The target was a DUF4468 domain-containing protein from Ekhidna.

Target sequence: MKKAVLMICMIAYFGVVNAQEEITFSDEELTKYATVMVWAEKQKEVMTETYNGWINNDQTLEAARFVKIKSAGGDSLKLQKFEVTDEELVAFEQIQTSYDSMTSSFKEVYIGKIKGDIGAGLYNSLKKELKSNDEIKTRYQAIYEGLKNESATEEEEESEE

Starting minibinder sequence: SREEKIGATIRLIGKLLLLLMLNQIHAEASESGKPDADERRERAFLERQLAEAIAYLDELRAQ

Predicted starting complex, target first:
């Protein structure tokens, strides 16, 4: 009786330990993660183009000047040292306000997708394993690229309409 | 040419700024809400690259 109970516990223990030692993810779990990341990468591309457009097309600020003003971090002594004019500061603040609005909107949606579509637990475990597990990386990348290609095809069809 | 280097450096600076923003978002999306060691190293690297790009741009414009 006690030896049989111990044997059953040992088998259950080895089963649980083996399952925990085998960090695996289903294709569905990888797809949840990849779907959010494909969307995020597309948003990154759009935001990069939009932001660079604002910086490069501004009538008052050249991009290098914008970056120098941004490096001041709102410190009035640095802004004075850099000789930032009122016109420059208005142009900078207008671009920065637009950037803050765009990135706040993206951040809210992205965090919502991470927590709602992936789930915080899956997100954290996959994030860790994708850094260190080549088999998971390879499976993930195949799913990611497949989704990315499907997204690109859908955009071409919509543009042609 | 000098003008092509200026243009490429400006594009690099814009990219580095956005990568810093994404680094912050990933840290805030984590379970702790704070950057892990990899994210801190990435931030330090990006900040160094940004400072070097700004310095290079200033050098190019001073010529």
């Amino acid at each position: 009786m006690k030896k049989a109970v111990l044997m059953i516990c040992m088998i259950a223990y080895f089963g649980v330990v083996n399952a925990q030692e085998e960090i695996t993810f289903s294709d569905e779990e990888l797809t949840k993660y990849a779907t959010v990341m494909v969307w995020a990468e597309k948003q990154k591309e759009v935001m990069t183009e939009t932001y660079n457009g604002w910086i490069n097309n501004d009538q008052t600020l050249e991009a290098a000047r914008f970056v120098k003003i941004k490096s001041a971090g709102g410190d009035s002594l640095k802004l004075q040292k850099f000789e930032v004019t009122d016109e420059e500061l208005v142009a900078f603040e207008q671009i920065q306000t637009s950037y803050d609005s765009m990135t706040s909107s993206f951040k809210e949606v992205y965090i919502g997708k991470i927590k709602g579509d992936i789930g915080a637990g899956l997100y954290n475990s996959l994030k860790k394993e994708l850094k260190s597990n080549d088999e998971i990386k390879t499976r993930y990348q195949a799913i990611y690229e497949g989704l990315k290609n499907e997204s690109a095809t859908e955009e071409e069809e919509e543009s042609e309409e | 040419s000098r003008e092509e280097k200026i243009g490429a450096t400006i594009r690099l600076i814009g990219k580095l700024l956005l990568l810093l923003m994404l680094n912050q978002i990933h840290a805030e999306a984590s379970e702790s809400g704070k950057p892990d060691a990899d994210e801190r190293r990435e931030r330090a690297f990006l900040e160094r690259q940004l400072a070097e790009a700004i310095a290079y741009l200033d050098e190019l414009r001073a010529q």

All structures were modeled, and the binding effects estimated from them were not tested by experiment.

The first mutant, D36->H, replaced a binder loop aspartate that formed a salt bridge with target K131. It was a predicted loss against the starting design, which remained the parent. The mutant could not be placed reliably on the target. Histidine is mostly neutral and probably could not maintain the charge pair.

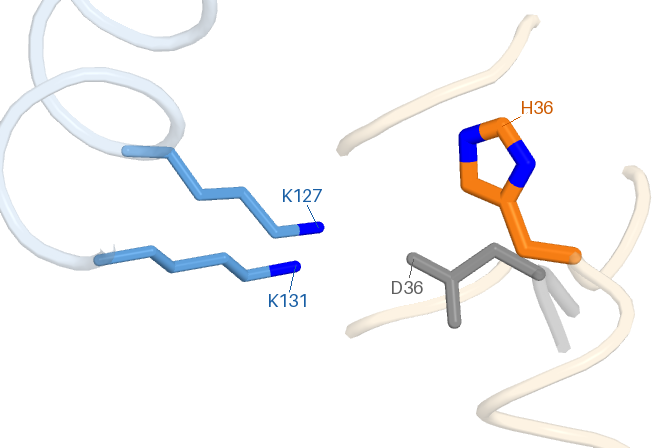
D36->H near target K127 and K131, with the old side chain in gray, the new one in orange and target residues in blue. The close-ups each come from a single predicted structure, whose polar contacts are dashed; only those that persist from model to model count as bonds in the text.

E28->K changed a glutamate in binder helix 1 that paired with target K107. This mutant was expected to be a weaker binder than the parent. Its binding position was uncertain, but two facing lysines would likely repel each other.

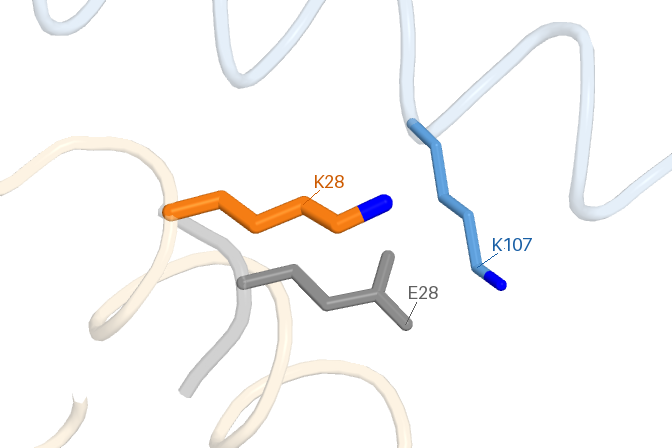
E28->K beside target K107.

E28->W exchanged the same partner of target K107 for a large aromatic residue. The result was a predicted loss, again without a dependable model of the complex. Both substitutions removed the negative charge, making the missing salt bridge the simplest shared explanation.

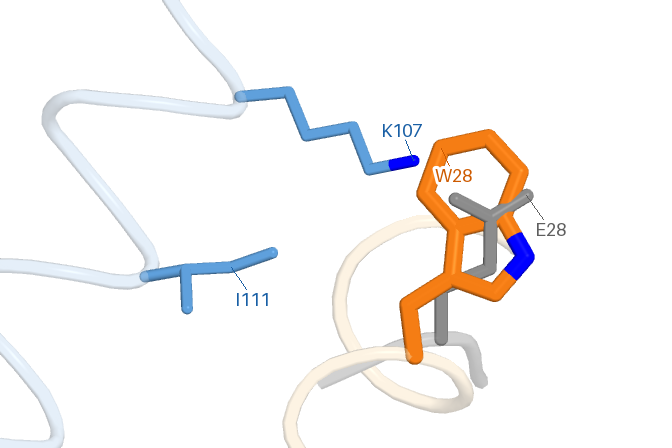
E28->W with target K107 and I111.

In binder helix 2, E39->Q altered a glutamate that made a salt bridge with target K127. Weaker binding was predicted, and the bound arrangement was unclear. Glutamine has nearly the shape of glutamate, which pointed to charge as the important property.

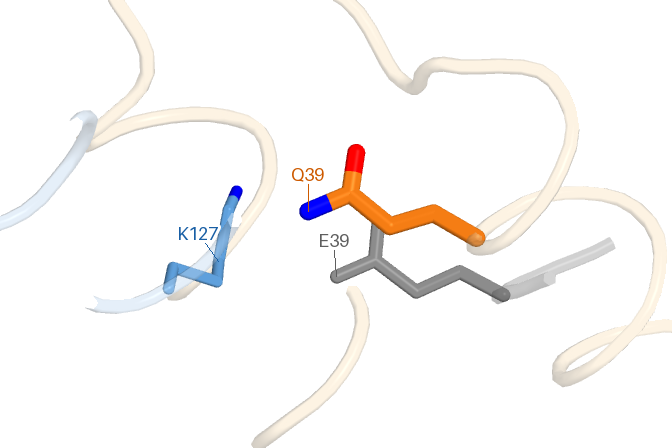
E39->Q beside target K127.

E39->K reversed the charge of that partner of target K127. It too was a predicted loss, leaving the starting design as the parent. No contacts could be assigned with confidence, though the result fitted a preference for an acid here.

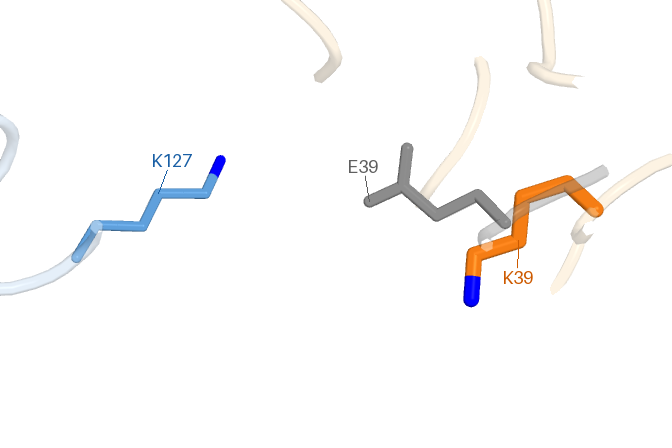
E39->K beside target K127.

R61->E replaced a helix 2 arginine that rested against target A64. The substitution brought a predicted gain, and the mutant became the parent. E61 still touched A64. Elsewhere, binder E31 gained a backbone hydrogen bond with target N124, while binder I13 and L57 lost contact with target V67 and A64, respectively. Removing a positive charge near target K68 may have relieved repulsion.

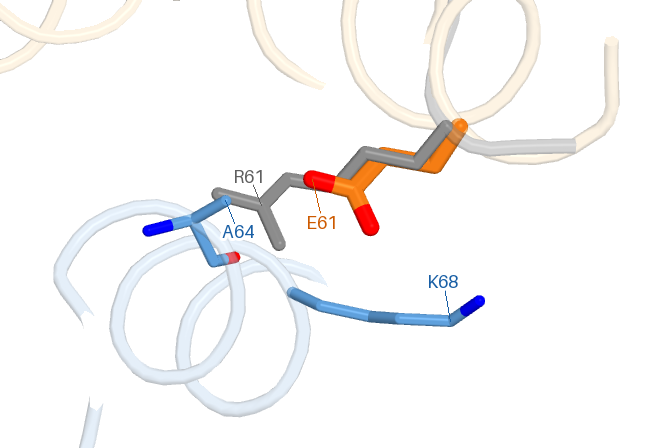
R61->E with target A64 and K68, the old binder superimposed on the new pose.

E61->Q neutralized the new glutamate next to target A64. Predicted binding was about the same, and E61 was kept. Q61 also touched A64, the binder's I13 and L57 contacts returned, and its E31 hydrogen bond disappeared. The earlier gain therefore seemed to owe more to removing arginine than to adding an acid.

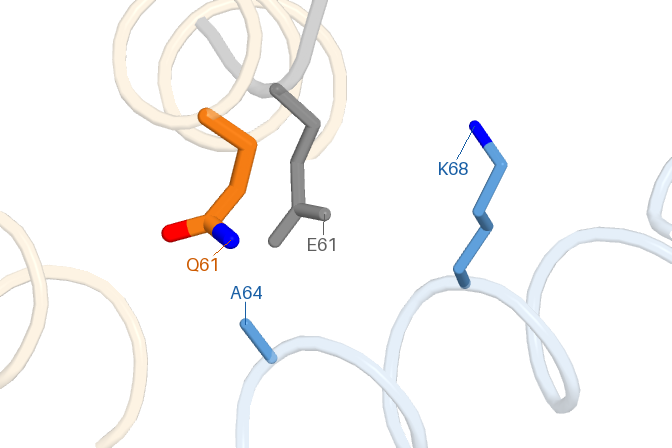
E61->Q with target A64 and K68.

L18->I changed a helix 1 leucine that lay against target M47, T48 and Y99. The predicted gain was large, and the substitution was carried forward. I18 kept M47 and Y99 but traded T48 for target Y51. Binder R11 gained packing and a backbone hydrogen bond with target N52, and binder I13 regained target V67, although binder I10 and A29 lost some contacts. Isoleucine branches closer to the backbone, which may have suited this hydrophobic patch and reseated the helix.

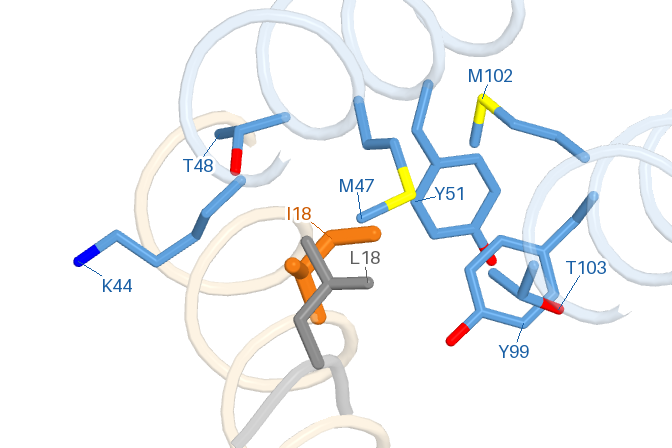
L18->I among target M47, T48, Y51 and Y99.

I10->L + A29->S altered both ends of helix 1, where I10 contacted target A63 and A64 and A29 only grazed target I114 and Y123. The mutant was expected to be a much weaker binder and was dropped. L10 kept only A63, and S29 made little contact. Binder R11 lost its hold on target N52, and binder L17 lost a backbone hydrogen bond with target Y99. Either the new branching or a hydroxyl near hydrophobic residues could have disturbed the fit.

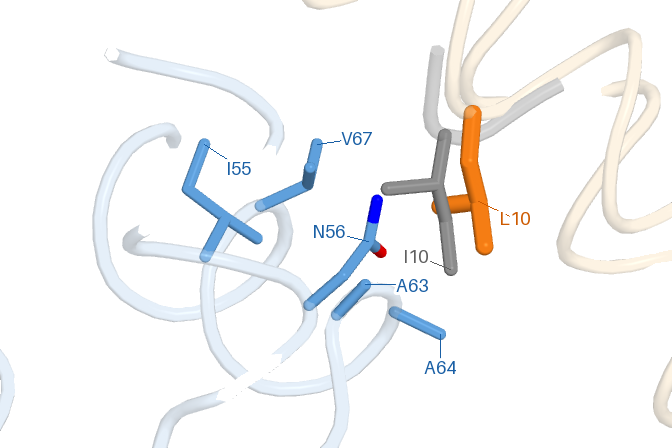
I10->L near target A63, A64 and V67.

E39->D shortened the acid that paired with target K127. No appreciable change was predicted, so the parent stood. D39 scarcely reached K127, and binder M21 and H26 lost some contacts. Set beside the glutamine and lysine mutants of the starting design, this suggested that a nearby negative charge mattered more than a close salt bridge.

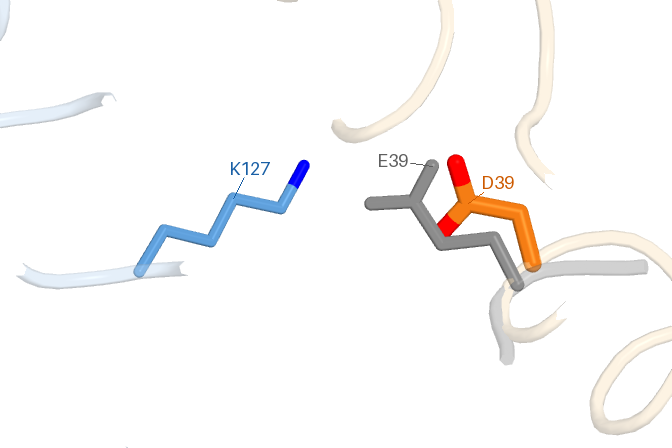
E39->D beside target K127.

M21->K + L22->V changed the middle of helix 1, where M21 touched target M47, T103 and F106 and L22 touched target K44 and F106. Expected to be a stronger binder, this mutant became the parent. K21 lay against target Y99 and T103, and V22 kept both of leucine's partners. Binder I10, E28 and A29 gained packing with target V67, K107 and Y110, respectively, while binder H26 lost its hydrogen bonds and binder E61 left target A64. The helix may have settled more snugly, but neither substitution could be credited alone.

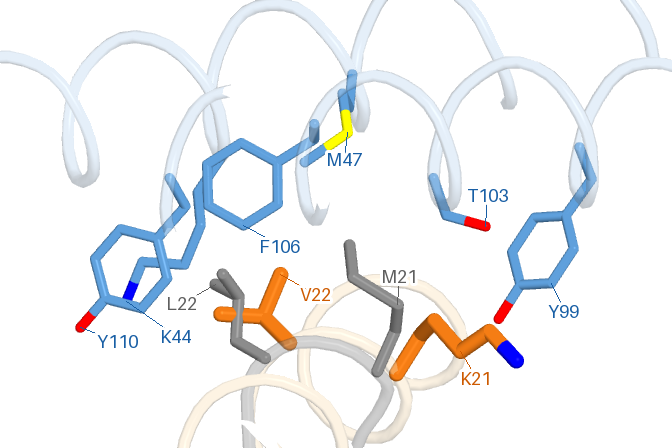
M21->K + L22->V with target K44, M47, Y99, T103 and F106.

L19->A + Y56->R replaced a helix 1 leucine touching target K44 and a helix 2 tyrosine with no consistent target contact. The pair was predicted to be roughly neutral and was not kept. A19 only brushed K44 and R56 found no stable partner, so both positions appeared peripheral.

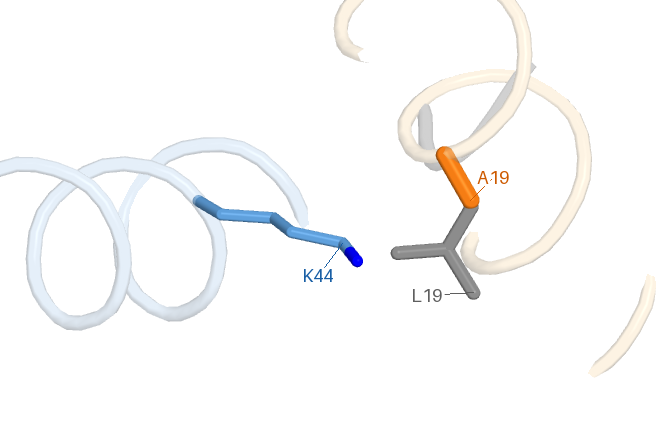
L19->A beside target K44.

In I10->V + L19->Q, the original isoleucine contacted target A63, A64 and V67, and the leucine contacted target K44. Predicted binding stayed level with the parent, which was retained. V10 held A63 and V67, binder L57 picked up A64, and Q19 hardly met K44. Valine branches like isoleucine and may have preserved enough of its fit.

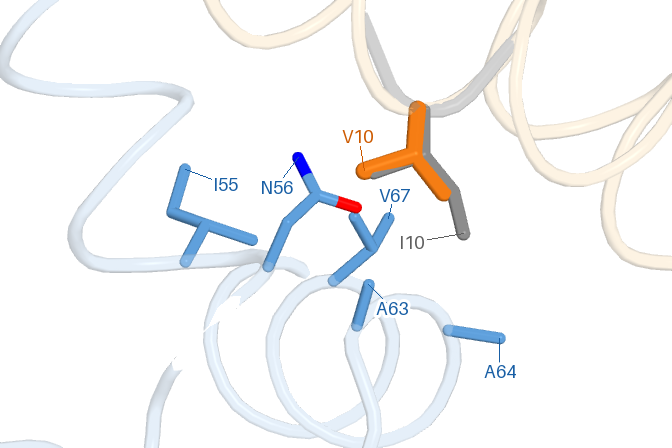
I10->V near target A63, A64 and V67.

G14->Y + D38->N changed a helix 1 glycine in marginal contact with target Y51, N52 and I55, and a helix 2 aspartate that just reached target K131. A large loss was predicted, and the parent stayed. Y14 pressed against target N52, I55 and F66, and N38 against K131, but binder R11 lost target N52 and binder I10 lost target V67. The bulky ring may have wedged the helix away, although the lost charge at position 38 could also have contributed.

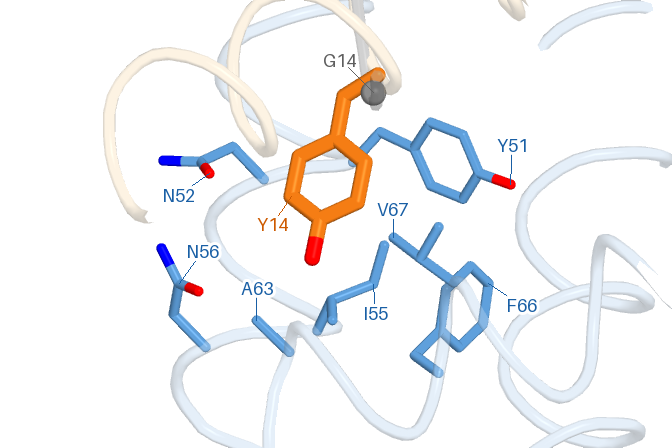
G14->Y among target Y51, N52, I55 and F66.

H26->R + E28->R replaced a helix 1 histidine lying against target Y110 and the glutamate paired with target K107. This mutant was expected to bind far more weakly and was set aside. Modeling gave it no trustworthy position on the target. Repulsion from K107 would agree with the earlier loss of affinity predicted for E28->K, but the share due to R26 was unknown.

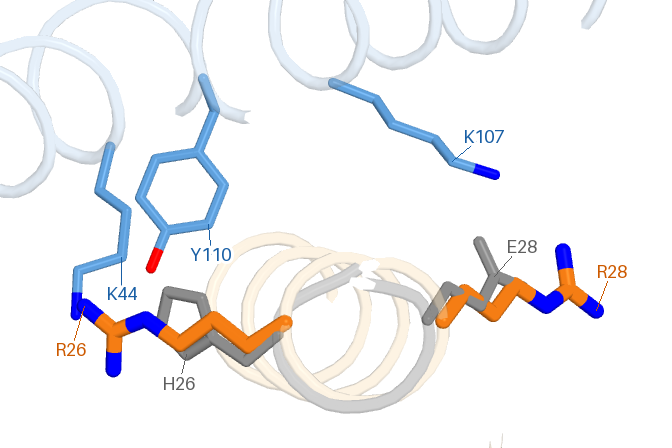
H26->R + E28->R superimposed on the parent's pose, with target K44, K107 and Y110.

R11->M + D38->Y changed the helix 1 arginine that packed and made a backbone hydrogen bond with target N52, along with the aspartate grazing target K131. Predicted binding was essentially unchanged, and neither substitution was kept. M11 preserved both N52 interactions, which apparently did not need arginine's charge, and Y38 leaned on K131. Tolerance of a neutral residue at position 38 made G14->Y the likelier cause of the loss with G14->Y + D38->N.

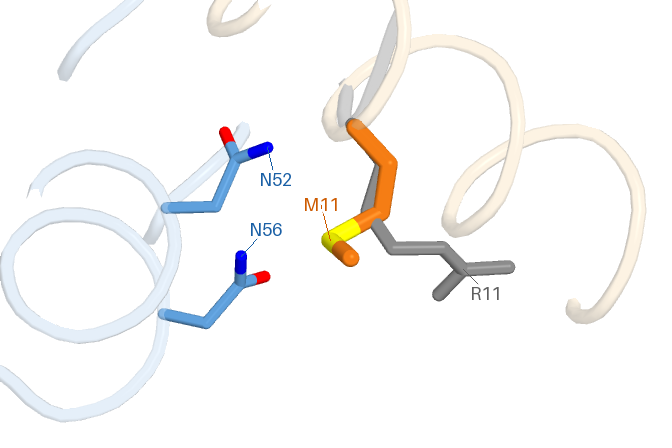
R11->M with target N52 and N56.

The best design overall carried L18->I + M21->K + L22->V + R61->E. Its interface was modeled with confidence, and it was expected to be a much stronger binder than the start.

Final sequence: SREEKIGATIRLIGKLLILLKVNQIHAEASESGKPDADERRERAFLERQLAEAIAYLDELEAQ

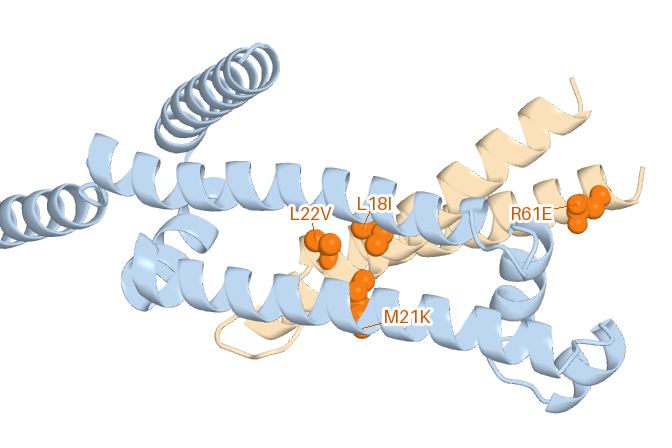
The final complex, with the target in pale blue, the binder in pale orange and side chains that differ from the start as orange spheres.

Overall, the predictions favored a largely hydrophobic face on binder helix 1. Its clearest preference was isoleucine over leucine at position 18, against target M47, Y51 and Y99. Binder I13, L17 and I25 extended this face, position 10 accepted isoleucine or valine, and K21 with V22 was favored as a pair. Around that face, the target's lysines called for acids on the binder: E28 for K107, D36 for K131, and glutamate or aspartate at 39 for K127. Binder position 61 did best with an acidic or neutral polar side chain, while 11, 19, 38 and 56 tolerated the changes tried.

The predictions argued against removing the acids at binder positions 28, 36 and 39 or keeping arginine at 61. Less certainly, because they were tested only in pairs, they also disfavored a bulky residue at 14 and the combination of leucine at 10 with serine at 29.